Designing a minibinder against a bacterial molybdopterin synthase sulfur carrier subunit

A lone tyrosine stands among the lysines, arginine and histidine of the tail that ends this target, the sulfur carrier subunit of a bacterial molybdopterin synthase.

Target sequence: MSIITVKIPTPLRPLTAGQAEVKIEGATVGEVLRKMDSQFKGFGDRVLDDGQTVKRFINVFVNEDNIRDKKELDTELKNGDTISILPSIAGGKLATKRHKIYKKFL

Starting minibinder sequence: DYWEPVELDIEIDDGKIFAKLEDEEEPQELEYKFIKGVEHEGYDYLVYLVNFKGEDLYMMLEYELDENGNFAFSVVDDIDLYPRHI

The two are predicted to dock like this:
Amino acid sequence: MSIITVKIPTPLRPLTAGQAEVKIEGATVGEVLRKMDSQFKGFGDRVLDDGQTVKRFINVFVNEDNIRDKKELDTELKNGDTISILPSIAGGKLATKRHKIYKKFL
Amino acid sequence: DYWEPVELDIEIDDGKIFAKLEDEEEPQELEYKFIKGVEHEGYDYLVYLVNFKGEDLYMMLEYELDENGNFAFSVVDDIDLYPRHI
Repeated sequence: MSIITVKIPTPLRPLTAGQAEVKIEGATVGEVLRKMDSQFKGFGDRVLDDGQTVKRFINVFVNEDNIRDKKELDTELKNGDTISILPSIAGGKLATKRHKIYKKFL
Repeated sequence: DYWEPVELDIEIDDGKIFAKLEDEEEPQELEYKFIKGVEHEGYDYLVYLVNFKGEDLYMMLEYELDENGNFAFSVVDDIDLYPRHI
């Protein structure tokens, strides 16, 4: 039995009744995300295409690993793993503007 | 640790990041790597490492949903919001 923590970014928390984290049992990422959709109306429409693939502008991580670099929805889970739902900048747009970004020295 | 600001004109378009110095005419596409997501005081951020002219620079984005349900991004200029343990 694998108990998984699903972390929800603030803008998507209305879909999960305001919850930042949801505990779900599941053996694969796909199983957990589909269970999330069963429990929270509209979750699947926001995160998945037809329940089969992750939307282009969403990245899903198991701990620190993007599932796109693993088996995607078939990625296996271990008890205590964390799934993070994060936006991808694929499909995003930011008009040119002056910004400060940072070089780090150790 | 020490952080040095670098001022760049930055554009993001369809998963690509472009940047230039103020005195340059044409932006260059940057190689980048996603580092992590961060939540701080109710705001959500993404941390990227970008390479500009051979230099690795940290770029943090804040994000929210716009009125159409799409993610809208902004570059974080404020050093105080950058995580110390990257």

That tyrosine is the target's Tyr102. The binder's first strand pairs with the tail around it, while other binder strands cover the target's Pro87, Ile89 and their surroundings. All structures and binding outcomes here are computed predictions, not measurements. Every mutation is in the binder, and each mutant is compared with the parent, the best design so far.

1. Problem: What happens when proline 5 goes to glutamate and isoleucine 10 to leucine, both in the first strand? Solution: The mutant ranks about the same, so the parent stays. Leu10 keeps the backbone hydrogen bond to target Lys97 and the packing against His99 and Ile101, as suits a similar hydrophobic side chain. Glu5 still meets target Tyr102 and adds Lys100.

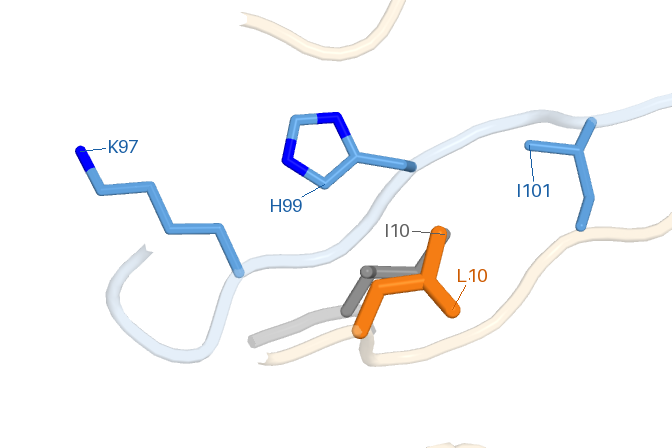
Isoleucine 10 to leucine beside target Lys97, His99 and Ile101, with the old side chain gray, the new one orange and target residues blue. Here and below, any dashes link polar atoms that lie close in one sampled model; the description keeps to bonds found in a majority of the models.

2. Problem: How does methionine 59 to tryptophan, in the fifth strand, fare? Solution: It ranks worse and is dropped. Methionine rests against target Ile101, whereas tryptophan only grazes it, and binder Ile10 loses that contact too. The rigid rings probably fit poorly where a flexible chain can settle.

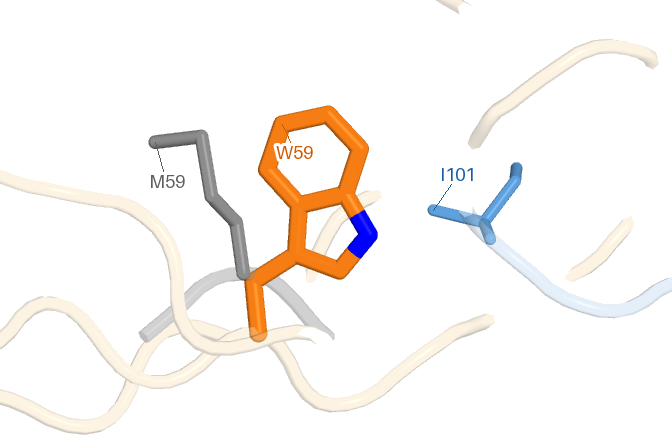
Methionine 59 to tryptophan, with target Ile101.

3. Problem: What about glutamate 11 to proline in the first strand, with leucine 57 to phenylalanine in the fifth? Solution: The pair is predicted to diminish binding and is discarded. Phe57 keeps leucine's contacts with target Ile101, Tyr102 and Lys103. Pro11 gives up the hydrogen bond to target Thr96, and neighbouring Ile10 loses its backbone bond to Lys97. Proline may distort the strand, though neither mutation is tested alone.

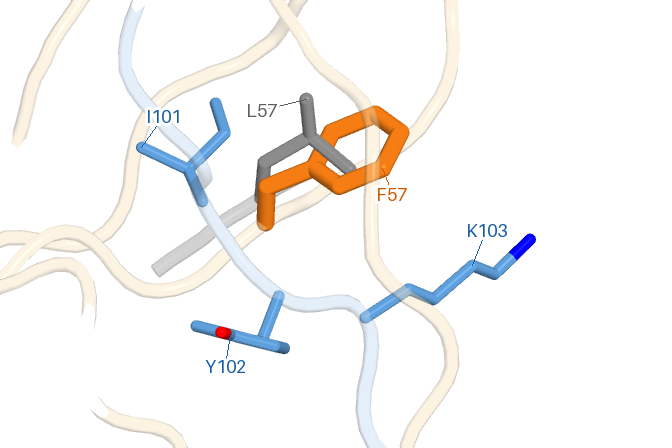
Leucine 57 to phenylalanine, with target Ile101, Tyr102 and Lys103.

4. Problem: What follows from two loop mutations, aspartate 14 to leucine and glutamate 22 to leucine? Solution: The ranking barely moves, and the parent is kept. Their salt bridges to target Arg56 and Arg98, respectively, disappear. Leu14 still bonds to the backbone of target Gly92 and Leu22 still lies against Arg98, so these charge pairs seem dispensable.

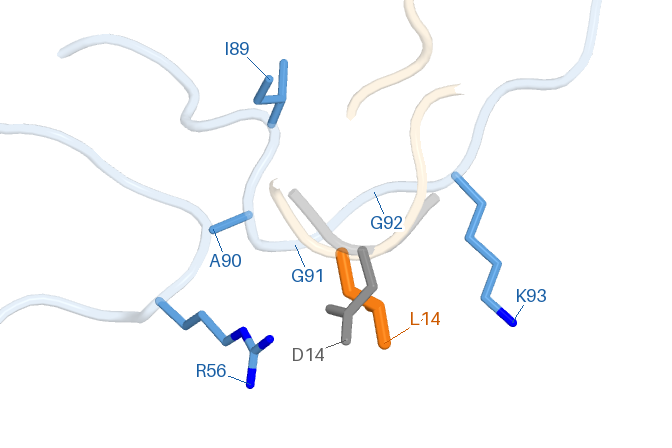
Aspartate 14 to leucine, near target Arg56, Gly91 and Gly92.

5. Problem: What does leucine 57 to histidine do on its own? Solution: This mutant ranks lower and is set aside. Leucine spans target Ile101, Tyr102 and Lys103, but histidine reaches only Ile101. A polar ring is probably a poor substitute on this patch of hydrocarbon.

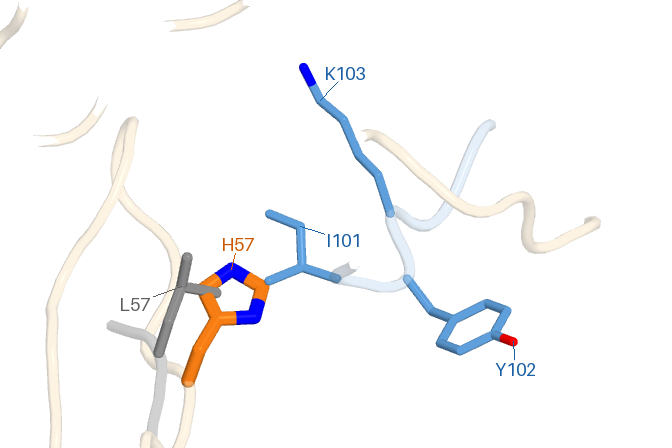
Leucine 57 to histidine, with target Ile101, Tyr102 and Lys103.

6. Problem: Does glutamate 4 to aspartate, in the first strand, matter? Solution: Predicted binding is essentially unchanged, and the parent stands. The shorter acid makes the same backbone hydrogen bond to target Lys103 and still touches Phe105. A backbone bond asks little of side-chain length.

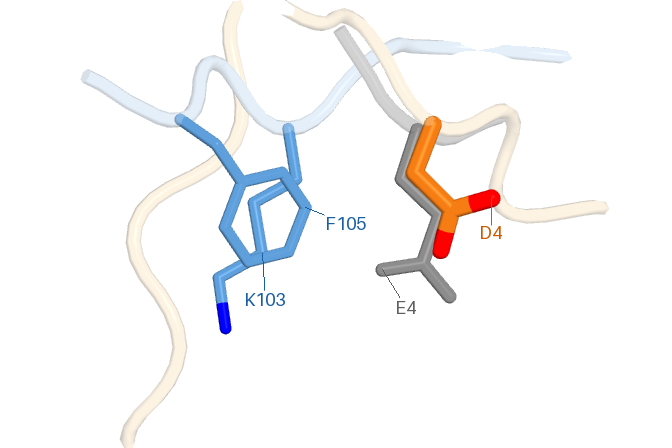
Glutamate 4 to aspartate, with target Lys103 and Phe105.

7. Problem: How about glutamate 4 to valine, with phenylalanine 71 to methionine in the sixth strand? Solution: The mutant ranks level with the parent and is not adopted. Val4 preserves glutamate's contacts. Met71 keeps target Pro87 but trades Leu12, Arg46 and Ile58 for Gly91, Gly92 and a backbone bond to Lys93. Binder Asp14 and Gly15 lose bonds to that same target loop, so gains and losses may cancel.

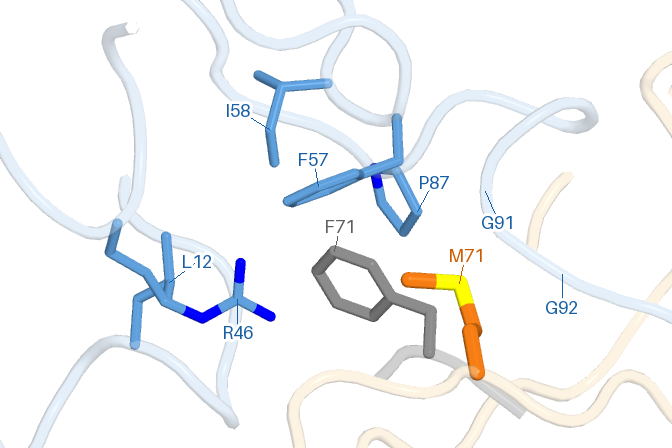
Phenylalanine 71 to methionine, among target Leu12, Arg46, Ile58, Pro87, Gly91 and Gly92.

8. Problem: What is the effect of tyrosine 2 to isoleucine, where the first strand begins? Solution: It ranks much as the parent does, which therefore stays. Isoleucine, like tyrosine, bonds to the backbone of target Phe105 and leans on that residue. An aromatic ring appears unnecessary here.

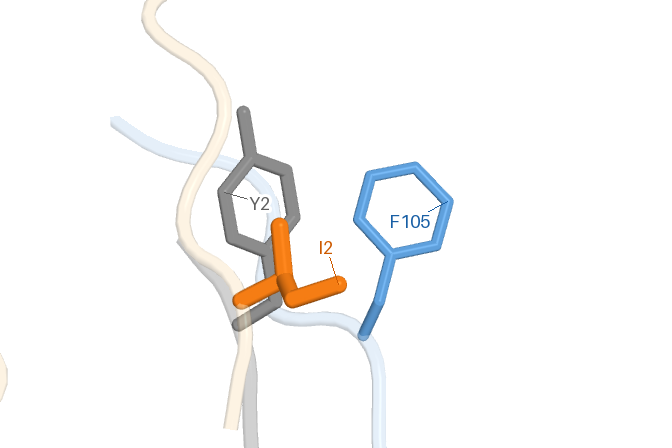
Tyrosine 2 to isoleucine, with target Phe105.

9. Problem: What comes of glutamate 11 to methionine, with leucine 61 to proline in the fifth strand? Solution: The mutant ranks far worse and is rejected. In the parent, Glu11 hydrogen-bonds to target Thr96 and Leu61 just brushes Ile89. The mutant cannot be placed reliably on the target, so its contacts are unknown. Proline lacks a backbone amide hydrogen and could disrupt the binder's sheet, but the pair leaves the cause uncertain.

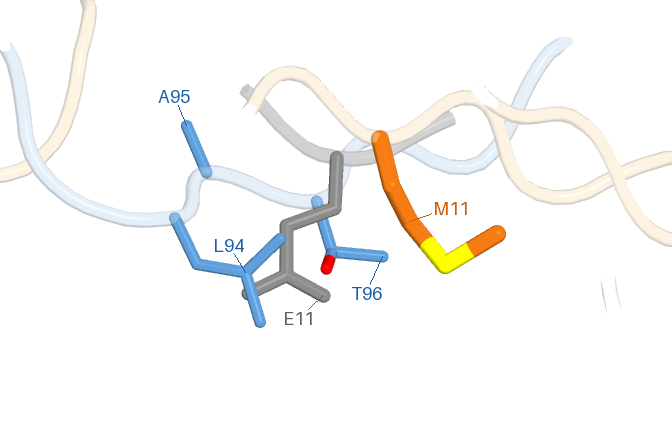
Glutamate 11 to methionine, near target Leu94, Ala95 and Thr96.

10. Problem: How do aspartate 1 to serine and isoleucine 79 to valine, in loops near opposite ends of the chain, perform? Solution: Together they are predicted to boost binding, and the mutant becomes the parent. Ser1 leaves aspartate's salt bridge with target Lys104 and sits against Leu106. Val79 retains the packing and backbone hydrogen bond with target Tyr102. These contacts do not clearly explain the gain, and neither mutation can be credited alone.

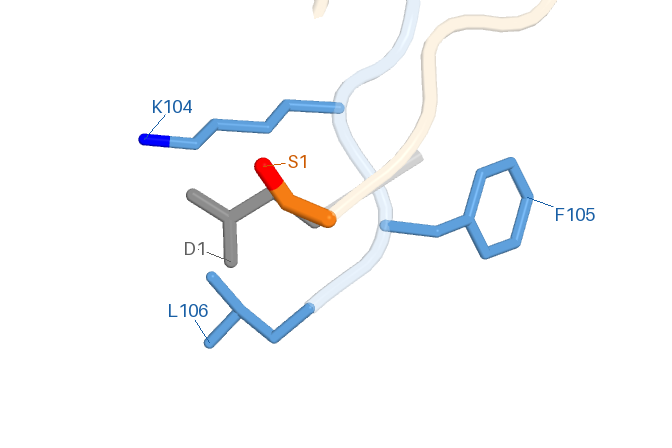
Aspartate 1 to serine, with target Lys104, Phe105 and Leu106.

11. Problem: What about tryptophan 3 to phenylalanine, in the first strand? Solution: It ranks higher and is carried forward in the new parent. Both rings lie against target Tyr102 and Lys104, where an aromatic face suits the tyrosine and the lysine's hydrocarbon stem. The smaller ring may fit more comfortably, though the unchanged partners do not show why.

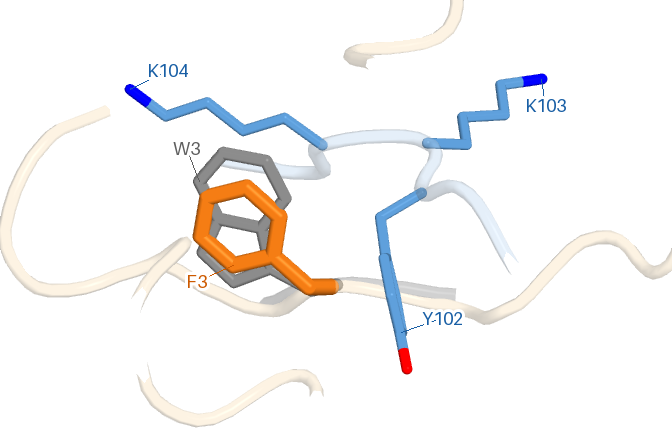
Tryptophan 3 to phenylalanine, with target Tyr102, Lys103 and Lys104.

12. Problem: What results from methionine 59 to isoleucine, with asparagine 70 to glycine in the sixth strand? Solution: The pair ranks worse and is dropped. Ile59 still meets target Ile101. Asn70 has no lasting target contact, and Gly70 only skims Arg46 and Phe57, while binder Phe71 slips off target Leu12. Either mutation could be responsible.

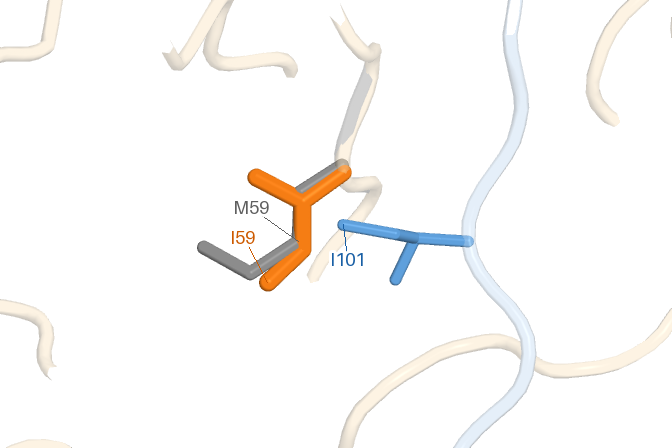
Methionine 59 to isoleucine, with target Ile101.

13. Problem: And methionine 59 to isoleucine by itself? Solution: It is predicted to diminish binding, so methionine stays. The contact with target Ile101 persists, leaving no obvious explanation. Since tryptophan also ranks lower, this spot may favor a slender, flexible chain over a branched or bulky one.

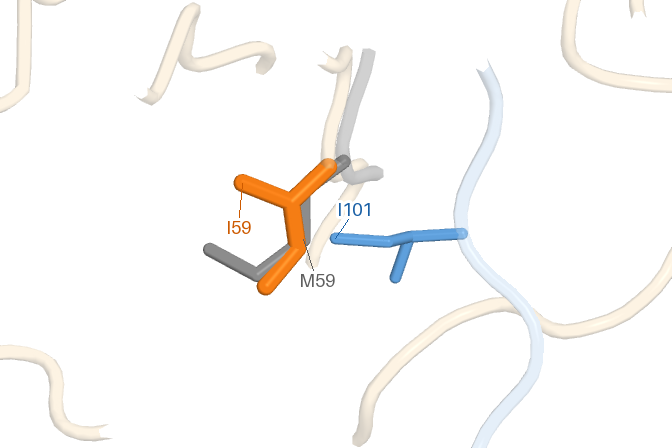
Methionine 59 to isoleucine as a single mutation, with target Ile101.

14. Problem: What happens with glutamate 11 to serine plus asparagine 70 to glycine? Solution: There is no clear change in rank, and the parent remains. Ser11 touches target Thr96 without glutamate's hydrogen bond, and Gly70 grazes Arg46. That hydrogen bond seems not to be essential.

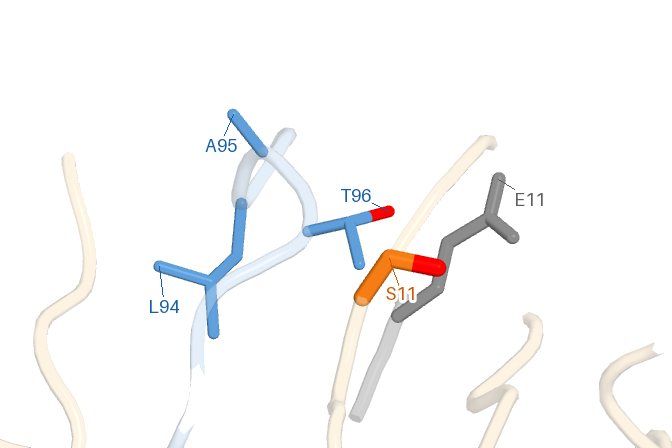
Glutamate 11 to serine, with target Leu94, Ala95 and Thr96.

15. Problem: How does proline 5 to glutamate do alone, in the current parent? Solution: It ranks lower and is not kept. Glutamate holds proline's contacts with target Lys100 and Tyr102 and even adds a salt bridge to Lys100, so the contacts do not account for the drop. The same mutation makes little difference in mutant 1, alongside Leu10, suggesting that context matters.

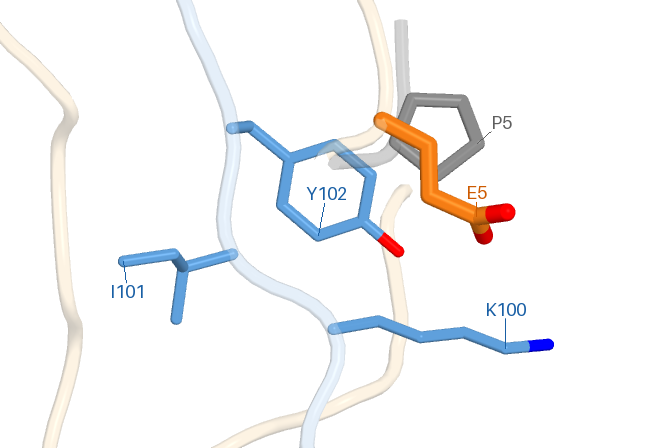
Proline 5 to glutamate, with target Lys100, Ile101 and Tyr102.

16. Problem: What of glutamate 67 to asparagine, in a loop, with asparagine 70 to glycine? Solution: The mutant ranks worse, leaving the parent in place. Neither residue at position 67 steadily touches the target, and Gly70 barely reaches Arg46 and Phe57. Binder Phe71 again loses target Leu12, hinting at an indirect effect that cannot be assigned to either mutation.

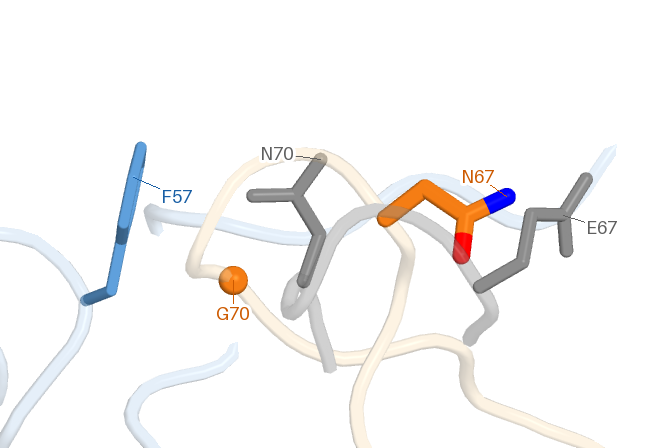
Asparagine 70 to glycine and glutamate 67 to asparagine, with target Phe57.

17. Problem: What does leucine 8 to alanine, midway along the first strand, do? Solution: Predicted binding diminishes, and leucine is retained. The backbone bond to target His99 survives, but alanine is too short to reach Ile101, and binder Ile10 loses Ile101 as well. Hydrophobic cover for that isoleucine appears to matter beyond strand pairing.

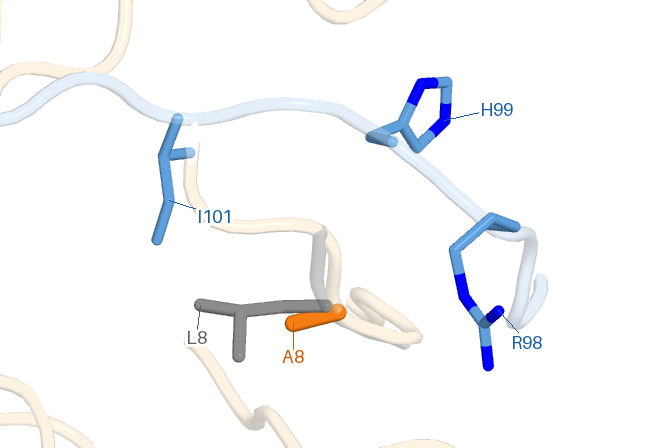
Leucine 8 to alanine, with target Arg98, His99 and Ile101.

18. Problem: How do glutamate 55 to aspartate in the fifth strand and valine 75 to tyrosine in the sixth fare? Solution: They rank lower together and are discarded. Asp55 keeps the salt bridge to target Lys103. Valine touches only target His99, whereas Tyr75 also reaches Leu94 and Lys97 and bonds to Ala95's backbone. Binder Val79, however, loses its hydrogen bond to target Tyr102. The large ring may displace the tail, though its effect is not isolated.

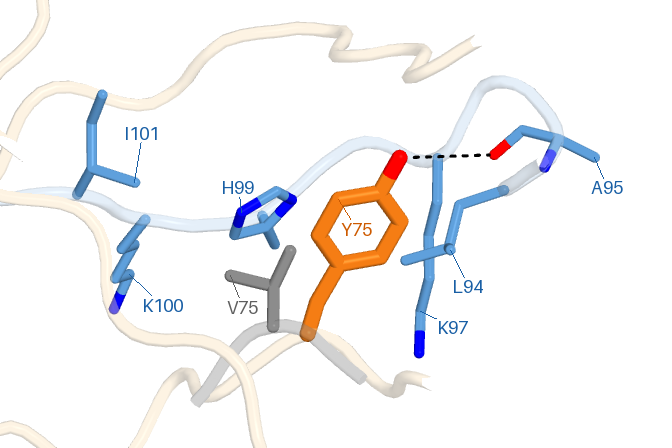
Valine 75 to tyrosine, with target Leu94, Ala95, Lys97 and His99.

The best design is mutant 11, carrying aspartate 1 to serine, tryptophan 3 to phenylalanine and isoleucine 79 to valine. It ranks far better than the start, and its interface is predicted with confidence.

Final sequence: SYFEPVELDIEIDDGKIFAKLEDEEEPQELEYKFIKGVEHEGYDYLVYLVNFKGEDLYMMLEYELDENGNFAFSVVDDVDLYPRHI

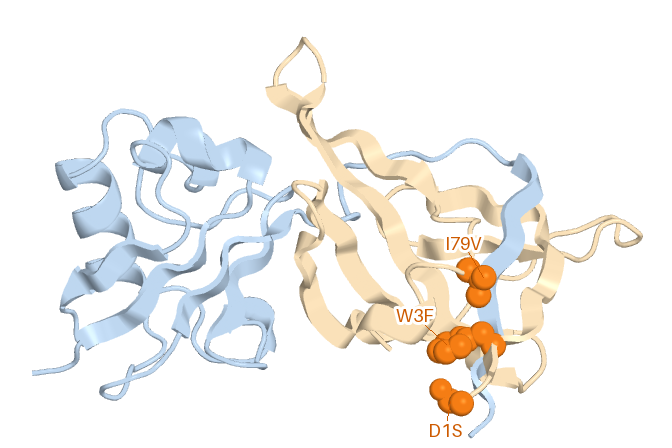
The whole final complex, with the target pale blue, the binder pale orange and side chains that differ from the start as orange spheres.

The predictions favor a binder whose first strand pairs with the target's tail from Leu94 to Phe105. Target Ile101 wants hydrophobic cover from binder Leu8, Ile10, Leu57 and a flexible Met59. Beside target Tyr102, phenylalanine is preferred to tryptophan at binder position 3, with Pro5 and Val79 close by. Binder Ile12, Tyr63, Phe71 and Phe73 cover the nonpolar patch around target Pro87 and Ile89, although this region is less explored.

Binder positions 2 and 4 accept other side chains, and neither extra salt bridges nor extra contacts guarantee a better rank. The predictions argue against shrinking Leu8, putting a polar ring at 57, or placing bulky or branched residues at 59 and, less certainly, against new prolines within strands.